Designing a nanobody against a gamma-glutamylcyclotransferase family protein

The chosen site on this Rhodobacterales protein is mostly helical, with lysines and glutamates set among hydrophobic side chains. A binder must cover the greasy patches while accommodating both kinds of charge beside them. Every structure and every verdict on binding here is computed rather than measured.

Target: MTIKYFAYGSNMLEGRLRQRCPSARVLAVSQLKGWALSMHKRSKDGSGKATIAPSSEPSTSVFGVLYEIDSDDLDPLDRAEGHGRGYNRVSIKVAMASSGETVTAITYLAEEGAIDSSLYPYNWYVKLIVAGAKEHALPHGYIEQLSCIHAKADPVLARPSRRQALALLKEWENR

Starting nanobody: QVQLVESGGGLVQPGRSLRLSCAASGYNVGIATMAWYRQAPGKQRELVASISVLDKIKYADSVKGRFTISRDNGKNTVYLQMNSLKPEDTAVYYCNVDKKTYWGQGTQVTVSS

Predicted starting complex, target first:
Amino acid sequence: MTIKYFAYGSNMLEGRLRQRCPSARVLAVSQLKGWALSMHKRSKDGSGKATIAPSSEPSTSVFGVLYEIDSDDLDPLDRAEGHGRGYNRVSIKVAMASSGETVTAITYLAEEGAIDSSLYPYNWYVKLIVAGAKEHALPHGYIEQLSCIHAKADPVLARPSRRQALALLKEWENR
Amino acid sequence: QVQLVESGGGLVQPGRSLRLSCAASGYNVGIATMAWYRQAPGKQRELVASISVLDKIKYADSVKGRFTISRDNGKNTVYLQMNSLKPEDTAVYYCNVDKKTYWGQGTQVTVSS
């Protein structure tokens, strides 16, 4: 059995997702019309992480990667996405960029109580998001928008998640 | 929309220095591969220096030890410090983002007695 999964954050970088969900394969670039991306989901590491929510601006969109994964990888996906640690798994309808077809997929949204608008993402986290967007050729205007996200330096240089991110980015850059 | 504006070119004597600037808008220089290219009259455009997303720097052999690429993320600006200039460095210098994606209009550097 397979599950459709919409990634709009650091899991758009395929190598990052496949570390936790080896069954993952790309179906399409997809869009959520009328939604907006923010970096305000509180992380234990003191940074903000990506989430999405309906926007008051109807022309605003979130782009992402639609994956298909085996159902056996759902528990690893939940762990990778922080389900039960400030994110909830939900079903949404996304429009596939190639056909306009609407597809139902799972994604992960920050819990209301896990939102903190004073937070900024770490620069390595934003770099993962932009790398994933470039890897899948998301619209140029959207990549420009992502590139302008305000980020801060991670004060913990030895943080395991930072080292993992830099290793993934190095592999992506050398391709 | 992305704009790259080069400045700092001019006419200088051999052995002197110039500092080129590339101010970017609509794109963050800290998350792109930024580069300087140059094109002399009748020549192909050539890479002079580049700095990657992870700060890996490359230089053309002809400029190593004389030129330094850097960036200031706070000003969203990329620099090329050009020391010990030679007549062979005469060219239009171009700022570039992510290899061939975005280009500036260029700034002229002329090294002549």

Numbering is sequential along each chain, not by an antibody scheme. Each round mutates the nanobody and compares it with the baseline, the best design so far. At the start, binder Tyr27, Asn28 and Ile31 in CDR1 lie along target Lys127, Val130, Lys134, Glu144 and Ser147. CDR2 meets the helix bearing target Glu173, and CDR3 reaches target Lys134 and Glu144.

Round 1. Q: Is a variant with Gly26 to Leu, Gly30 to Glu and Ala32 to Leu predicted to bind more strongly? A: No, it appears to bind far more weakly, and the baseline stays. These small CDR1 residues only graze the target: Gly26 at Glu144 and Cys148, Gly30 at Lys127, Ala32 at Lys134. With all three enlarged, no reliable pose emerges, and no single mutation can be blamed.

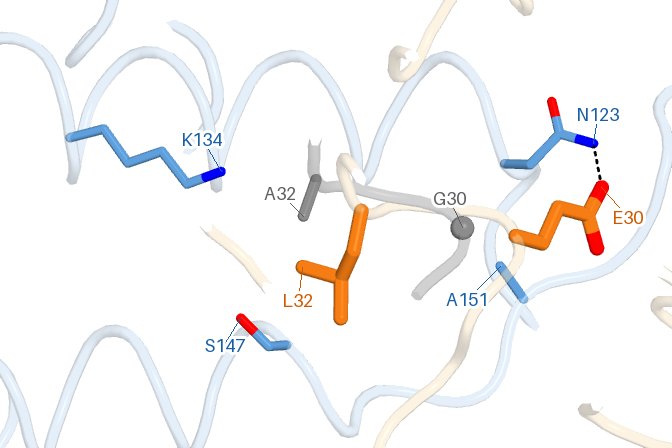
Gly30 to Glu and Ala32 to Leu, with old side chains gray, new ones orange, and target Asn123, Lys134, Ser147 and Ala151 blue. Here and below, any dashes link polar atoms that lie close in one sampled model; some don't hold up in repeat predictions, and the text doesn't count them.

Round 2. Q: Does Val53 to Phe impair predicted binding? A: Yes, severely, so it is dropped. In CDR2, Val53 rests against target Lys127 and hydrogen-bonds through its backbone to target Glu173. The variant cannot be placed with confidence, which suggests that a rigid aromatic ring is too large for this spot.

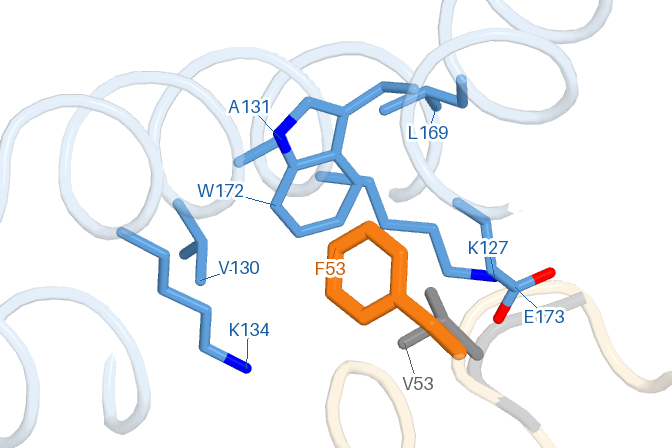
Val53 to Phe, with target Lys127, Val130, Leu169, Trp172 and Glu173.

Round 3. Q: Do Met34 to Ser and Lys100 to Arg weaken or strengthen the modelled grip? A: They weaken it greatly, and the baseline stands. Neither Met34 in CDR1 nor Lys100 in CDR3 has a lasting contact with the target, yet the variant has no trustworthy pose. The contacts do not explain this.

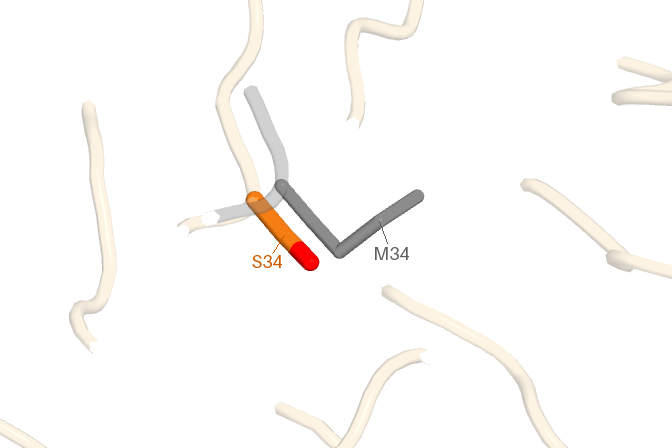
Met34 to Ser, with no target residue close enough to draw.

Round 4. Q: Is a variant with Gly26 to Leu, Gly30 to Glu and Met34 to Ser predicted to bind more strongly? A: No, far more weakly, and it is set aside. The glycines only skim the target and Met34 has no steady partner there, but the pose again becomes uncertain. Both glycine mutations recur from round 1, though neither round separates their effects.

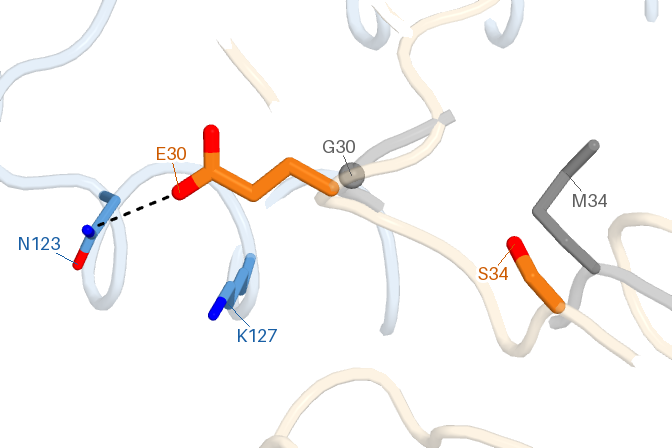
Gly30 to Glu and Met34 to Ser, with target Asn123 and Lys127.

Round 5. Q: Do Gly30 to Glu, Thr33 to Ser and Val53 to Ile impair predicted binding? A: No, they improve it, and all three enter the baseline. Ile53 keeps the backbone hydrogen bond to target Glu173 and packs against target Trp172 and Glu173, where valine leaned on Lys127. Glu30 lightly touches target Asn123 and Lys127, while CDR1 position 33 still has no steady contact. A modestly larger aliphatic group may fit where phenylalanine does not, but the credit belongs to the set.

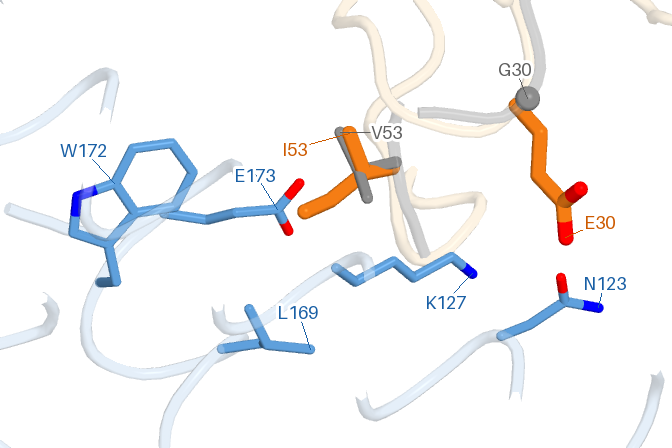
Val53 to Ile and Gly30 to Glu, with target Asn123, Lys127, Leu169, Trp172 and Glu173.

Round 6. Q: Does Gly26 to Leu alone weaken or strengthen the modelled grip? A: It weakens it greatly and is not kept. Gly26 only brushes target Glu144 and Cys148, yet leucine leaves no dependable pose. The contacts offer no reason; perhaps this version of CDR1 relies on glycine's backbone freedom.

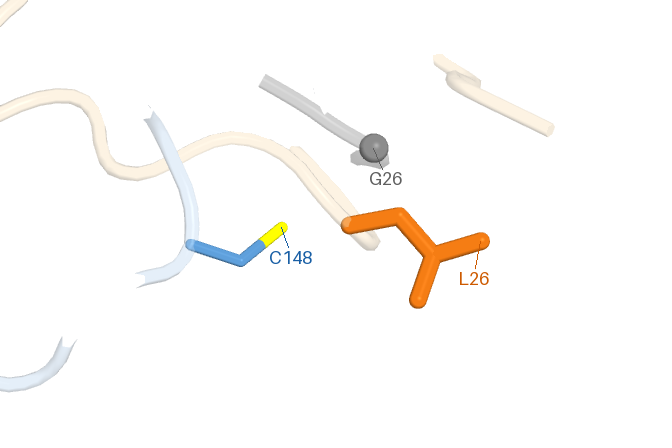
Gly26 to Leu, with target Cys148.

Round 7. Q: Is the Tyr102 to Trp variant predicted to bind more strongly? A: No, it appears far weaker, and tyrosine stays. This CDR3 residue hydrogen-bonds to target Glu144. Tryptophan is bulkier and lacks the hydroxyl, so it may be unable to reproduce that geometry, although the variant gives no reliable pose to inspect.

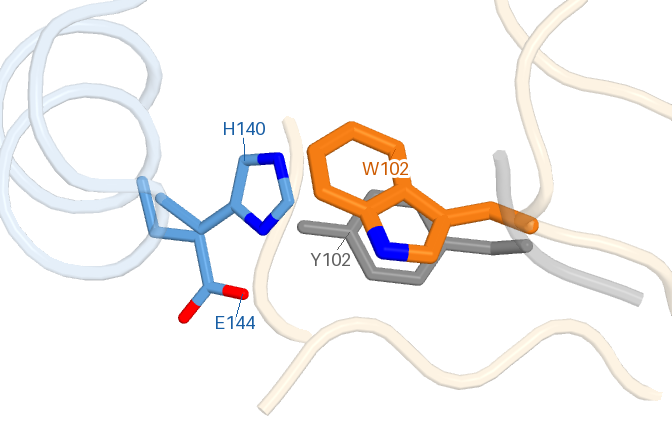
Tyr102 to Trp, with target His140 and Glu144.

Round 8. Q: Does Ser33 to Asp impair predicted binding? A: Yes, badly, so serine remains. Ser33 has no steady target contact, but aspartate puts a negative charge close to target Glu173. Repulsion is the likely cause: a residue need not touch the target for its replacement to matter.

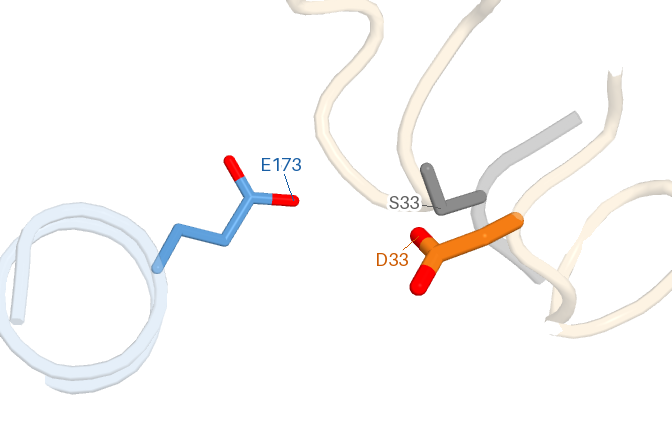
Ser33 to Asp, with target Glu173.

Round 9. Q: Do Ser52 to Asp and Asp55 to Gly, both in CDR2, weaken or strengthen the modelled grip? A: They weaken it, and the baseline holds. Ser52 hydrogen-bonds to target Glu173, whereas Asp52 presses a like charge against it. Position 55 has no lasting contact before or after. Repulsion would echo round 8, though the glycine may also contribute.

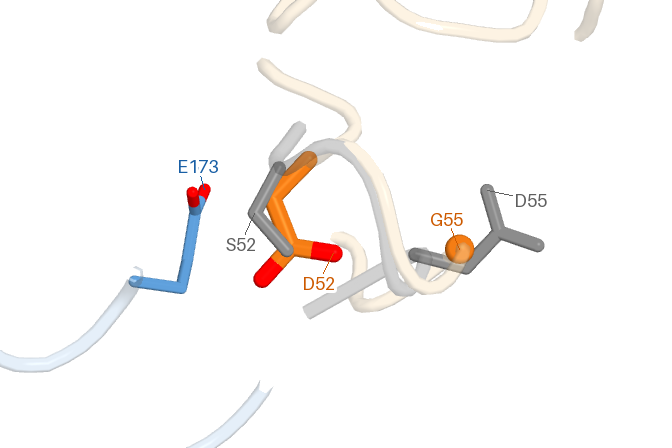
Ser52 to Asp and Asp55 to Gly, with target Glu173.

Round 10. Q: Is a variant with Ala32 to Leu and Ser52 to Asn predicted to bind more strongly? A: Yes, and it becomes the baseline. Where Ala32 grazed target Lys134, Leu32 packs against target Ser147. Binder Asn28 gains hydrogen bonds to the backbone of target Ser147 and Ile149, and the Glu30 backbone bonds to target Lys127. In exchange, binder Ile31 leaves Ser147, and both position 52 and the Ile53 backbone lose their hydrogen bonds to target Glu173, which the neutral Asn52 only brushes. A better-seated CDR1 may outweigh these losses, but neither mutation is tested alone.

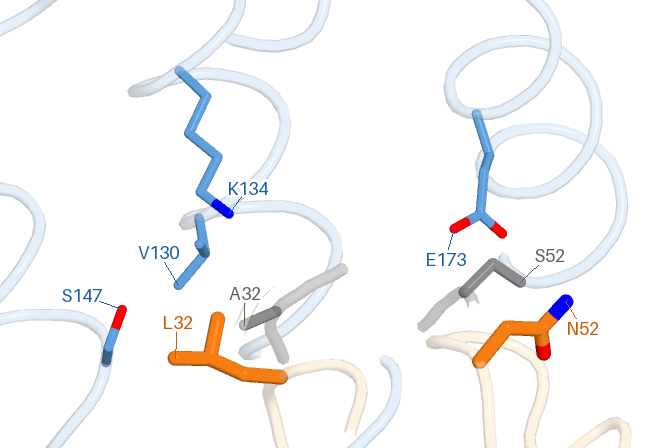
Ala32 to Leu and Ser52 to Asn, with target Val130, Lys134, Ser147 and Glu173.

Round 11. Q: Does Lys100 to Asn impair predicted binding? A: No, binding is left about the same, and the baseline keeps lysine. Neither side chain engages the target steadily, so this positive charge seems dispensable here.

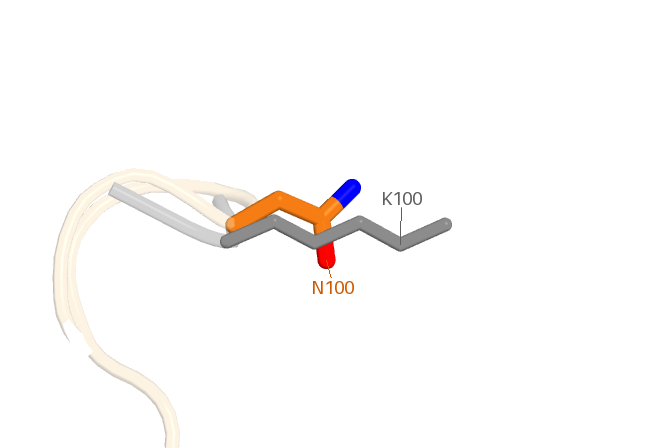
Lys100 to Asn, with no target residue close enough to draw.

Round 12. Q: Do Gly26 to Asp, Ile31 to Val and Tyr102 to Ser weaken or strengthen the modelled grip? A: They weaken it greatly and are discarded. Tyr102 hydrogen-bonds to target His140 and Glu144 and packs on the histidine; serine keeps none of this, probably being too short. Val31 retains target Val126 and Lys127 but trades Asn123 for Ser147, and Asp26 only grazes target Cys148. Binder Tyr27 and Lys100 gain polar contacts to Glu144, while binder Ile53 and Leu54 lose packing on target Leu169 and Leu166, respectively. Losing the tyrosine is a plausible cause, but it is not isolated.

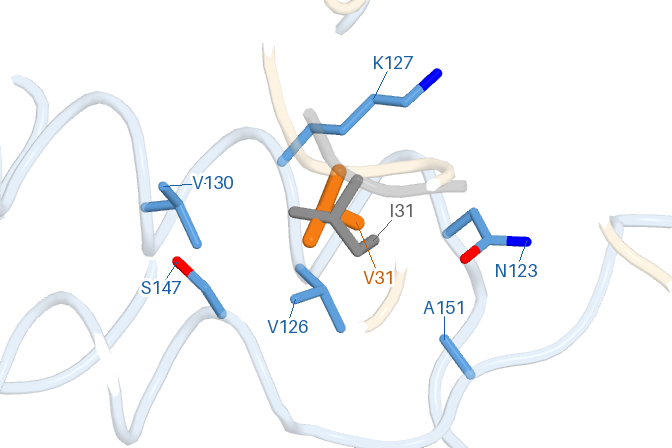
Ile31 to Val, with target Asn123, Val126, Lys127, Val130 and Ser147.

Round 13. Q: Is a variant with Gly26 to Glu and Asp55 to Asn predicted to bind more strongly? A: No, far more weakly, and the baseline is unchanged. Asp55 now forms a salt bridge with target Lys127, which neutral asparagine cannot make. Glu26 also brings an acid to a position bordering target Glu144. Either could hurt, and without a credible pose the cause stays open.

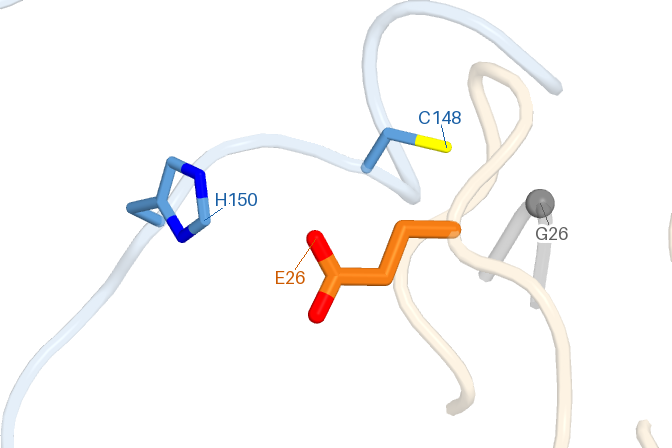
Gly26 to Glu laid onto the earlier design's pose, with target Cys148 and His150.

Round 14. Q: Does Met34 to Ser alone impair predicted binding? A: No, it improves it and joins the baseline. Neither residue has a steady target contact, so the contacts cannot account for the gain. This position usually faces a nanobody's core, and the effect may come through how CDR1 sits. Its presence in rounds 3 and 4 is thus a poor guide to its effect here.

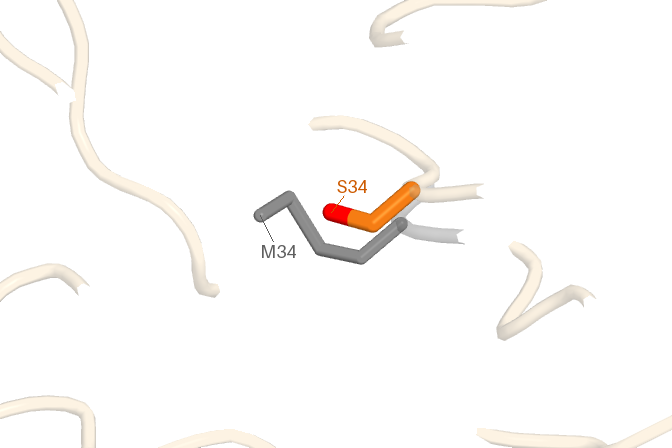
Met34 to Ser, with no target residue near enough to show.

Round 15. Q: On this baseline, does Gly26 to Leu weaken or strengthen the modelled grip? A: It strengthens it and is carried forward. Leu26 itself only brushes target Ser147 and Cys148. However, binder Tyr27 shifts from Ser147 to pack against and hydrogen-bond with target Glu144, and binder Glu30 settles against target Asn123. Binder Ile31 loses target Val130, and the Asp55 salt bridge to target Lys127 disappears. Since round 6, the binder has acquired Leu32, Ser34 and Asn52, so one or more of these evidently changes what position 26 can accept.

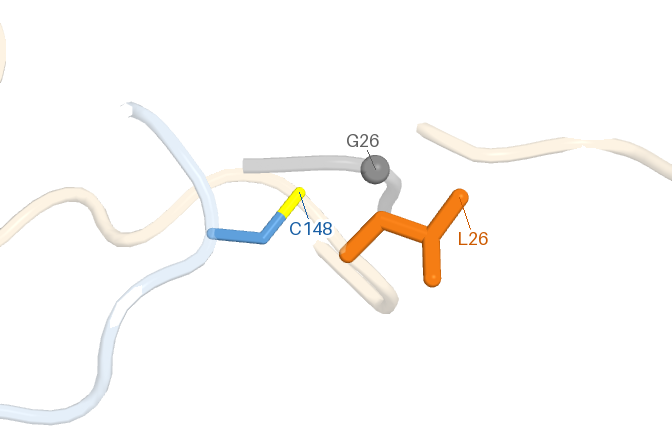
Gly26 to Leu, with target Cys148.

Round 16. Q: Is the Asp98 to Arg variant predicted to bind more strongly? A: No, it appears far weaker, and aspartate stays. Asp98 in CDR3 forms a salt bridge with target Lys134. Arginine would set a long, positive side chain against that lysine, which probably explains why no reliable pose is found.

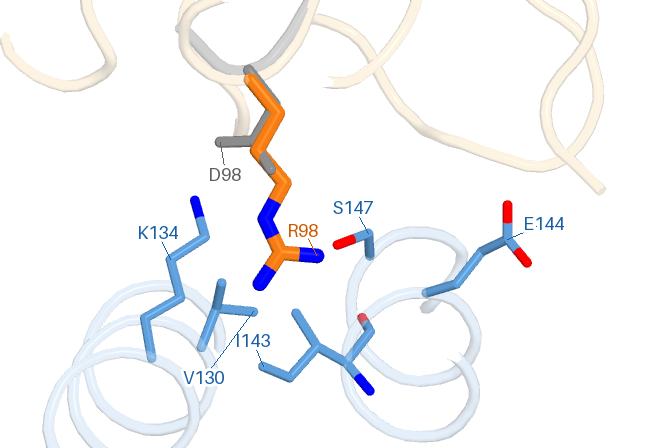
Asp98 to Arg laid onto the earlier design's pose, with target Val130, Lys134, Glu144 and Ser147.

Round 17. Q: Does Asp98 to Tyr impair predicted binding? A: Yes, severely, and it too is dropped. The pose is again uncertain, although tyrosine carries no charge to repel target Lys134. Both replacements remove the salt bridge and add bulk, suggesting that this spot needs a compact acid.

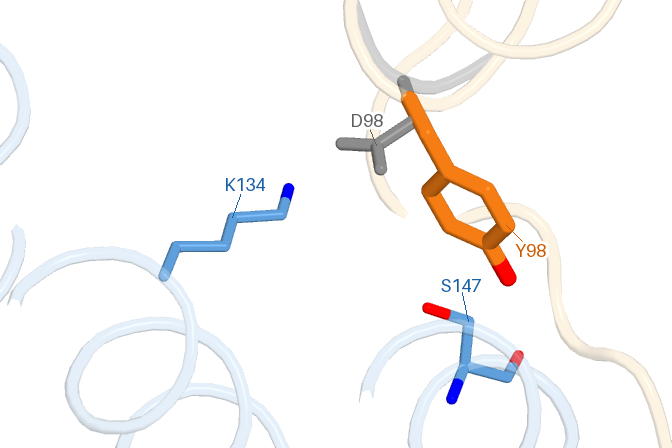
Asp98 to Tyr laid onto the earlier design's pose, with target Lys134 and Ser147.

Round 18. Q: Do Ile31 to Trp, Leu32 to Ile and Tyr102 to Lys weaken or strengthen the modelled grip? A: They weaken it greatly, and the baseline stands. Ile31 packs against target Asn123, Val126 and Ser147, and Leu32 against Ser147, while Tyr102 now only skims target His140, Glu144 and Ser147. Tryptophan may overcrowd the CDR1 contact, but with three mutations and no dependable pose, that is conjecture.

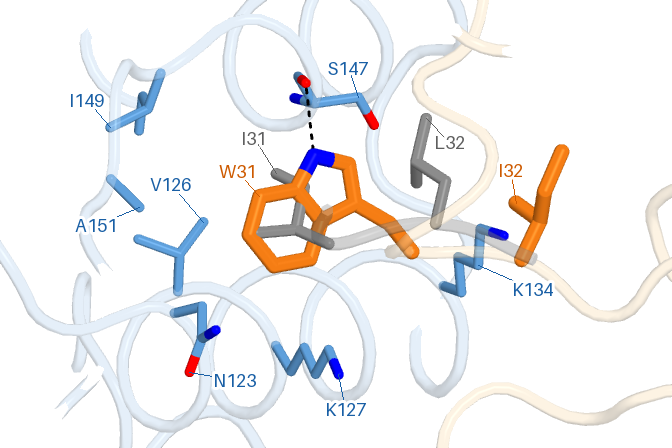
Ile31 to Trp and Leu32 to Ile, with target Asn123, Val126, Lys127 and Ser147.

The best design comes from round 15. It has a confidently modelled interface and is predicted to bind far better than the start. It carries Leu26, Glu30, Leu32, Ser33, Ser34, Asn52 and Ile53.

Final nanobody: QVQLVESGGGLVQPGRSLRLSCAASLYNVEILSSAWYRQAPGKQRELVASINILDKIKYADSVKGRFTISRDNGKNTVYLQMNSLKPEDTAVYYCNVDKKTYWGQGTQVTVSS

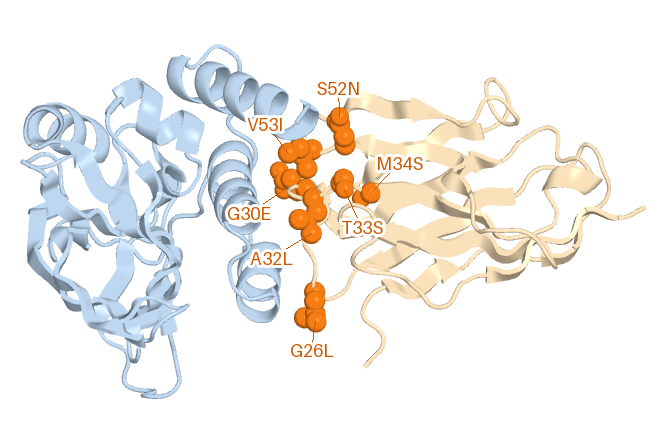
The whole final complex, with the target pale blue, the binder pale orange and side chains that differ from the start as orange spheres.

What does this target want from a binder? The predictions favor complementary charges from CDR3: binder Asp98 against target Lys134, the best-tested pairing, and binder Lys99 against target Glu173. In CDR1 they favor hydrogen-bonding side chains, with Tyr27 at target Glu144, Asn28 along the backbone of target Ser147 and Ile149, and Glu30 at target Asn123. Medium aliphatic residues supply the packing: binder Ile31 and Leu32 around target Val126 and Ser147, and binder Ile53 and Leu54 against the helix bearing target Leu166, Leu169 and Trp172.

The predictions disfavor acids at binder positions 33 and 52 near target Glu173, an aromatic ring at 53, and bulky replacements for Asp98. Every variant that replaces Tyr102 fares much worse, even though its final contacts are light. Binder Ser34 and Leu26 are favored only in context, so a mutation that disappoints on one baseline can be worth testing on another.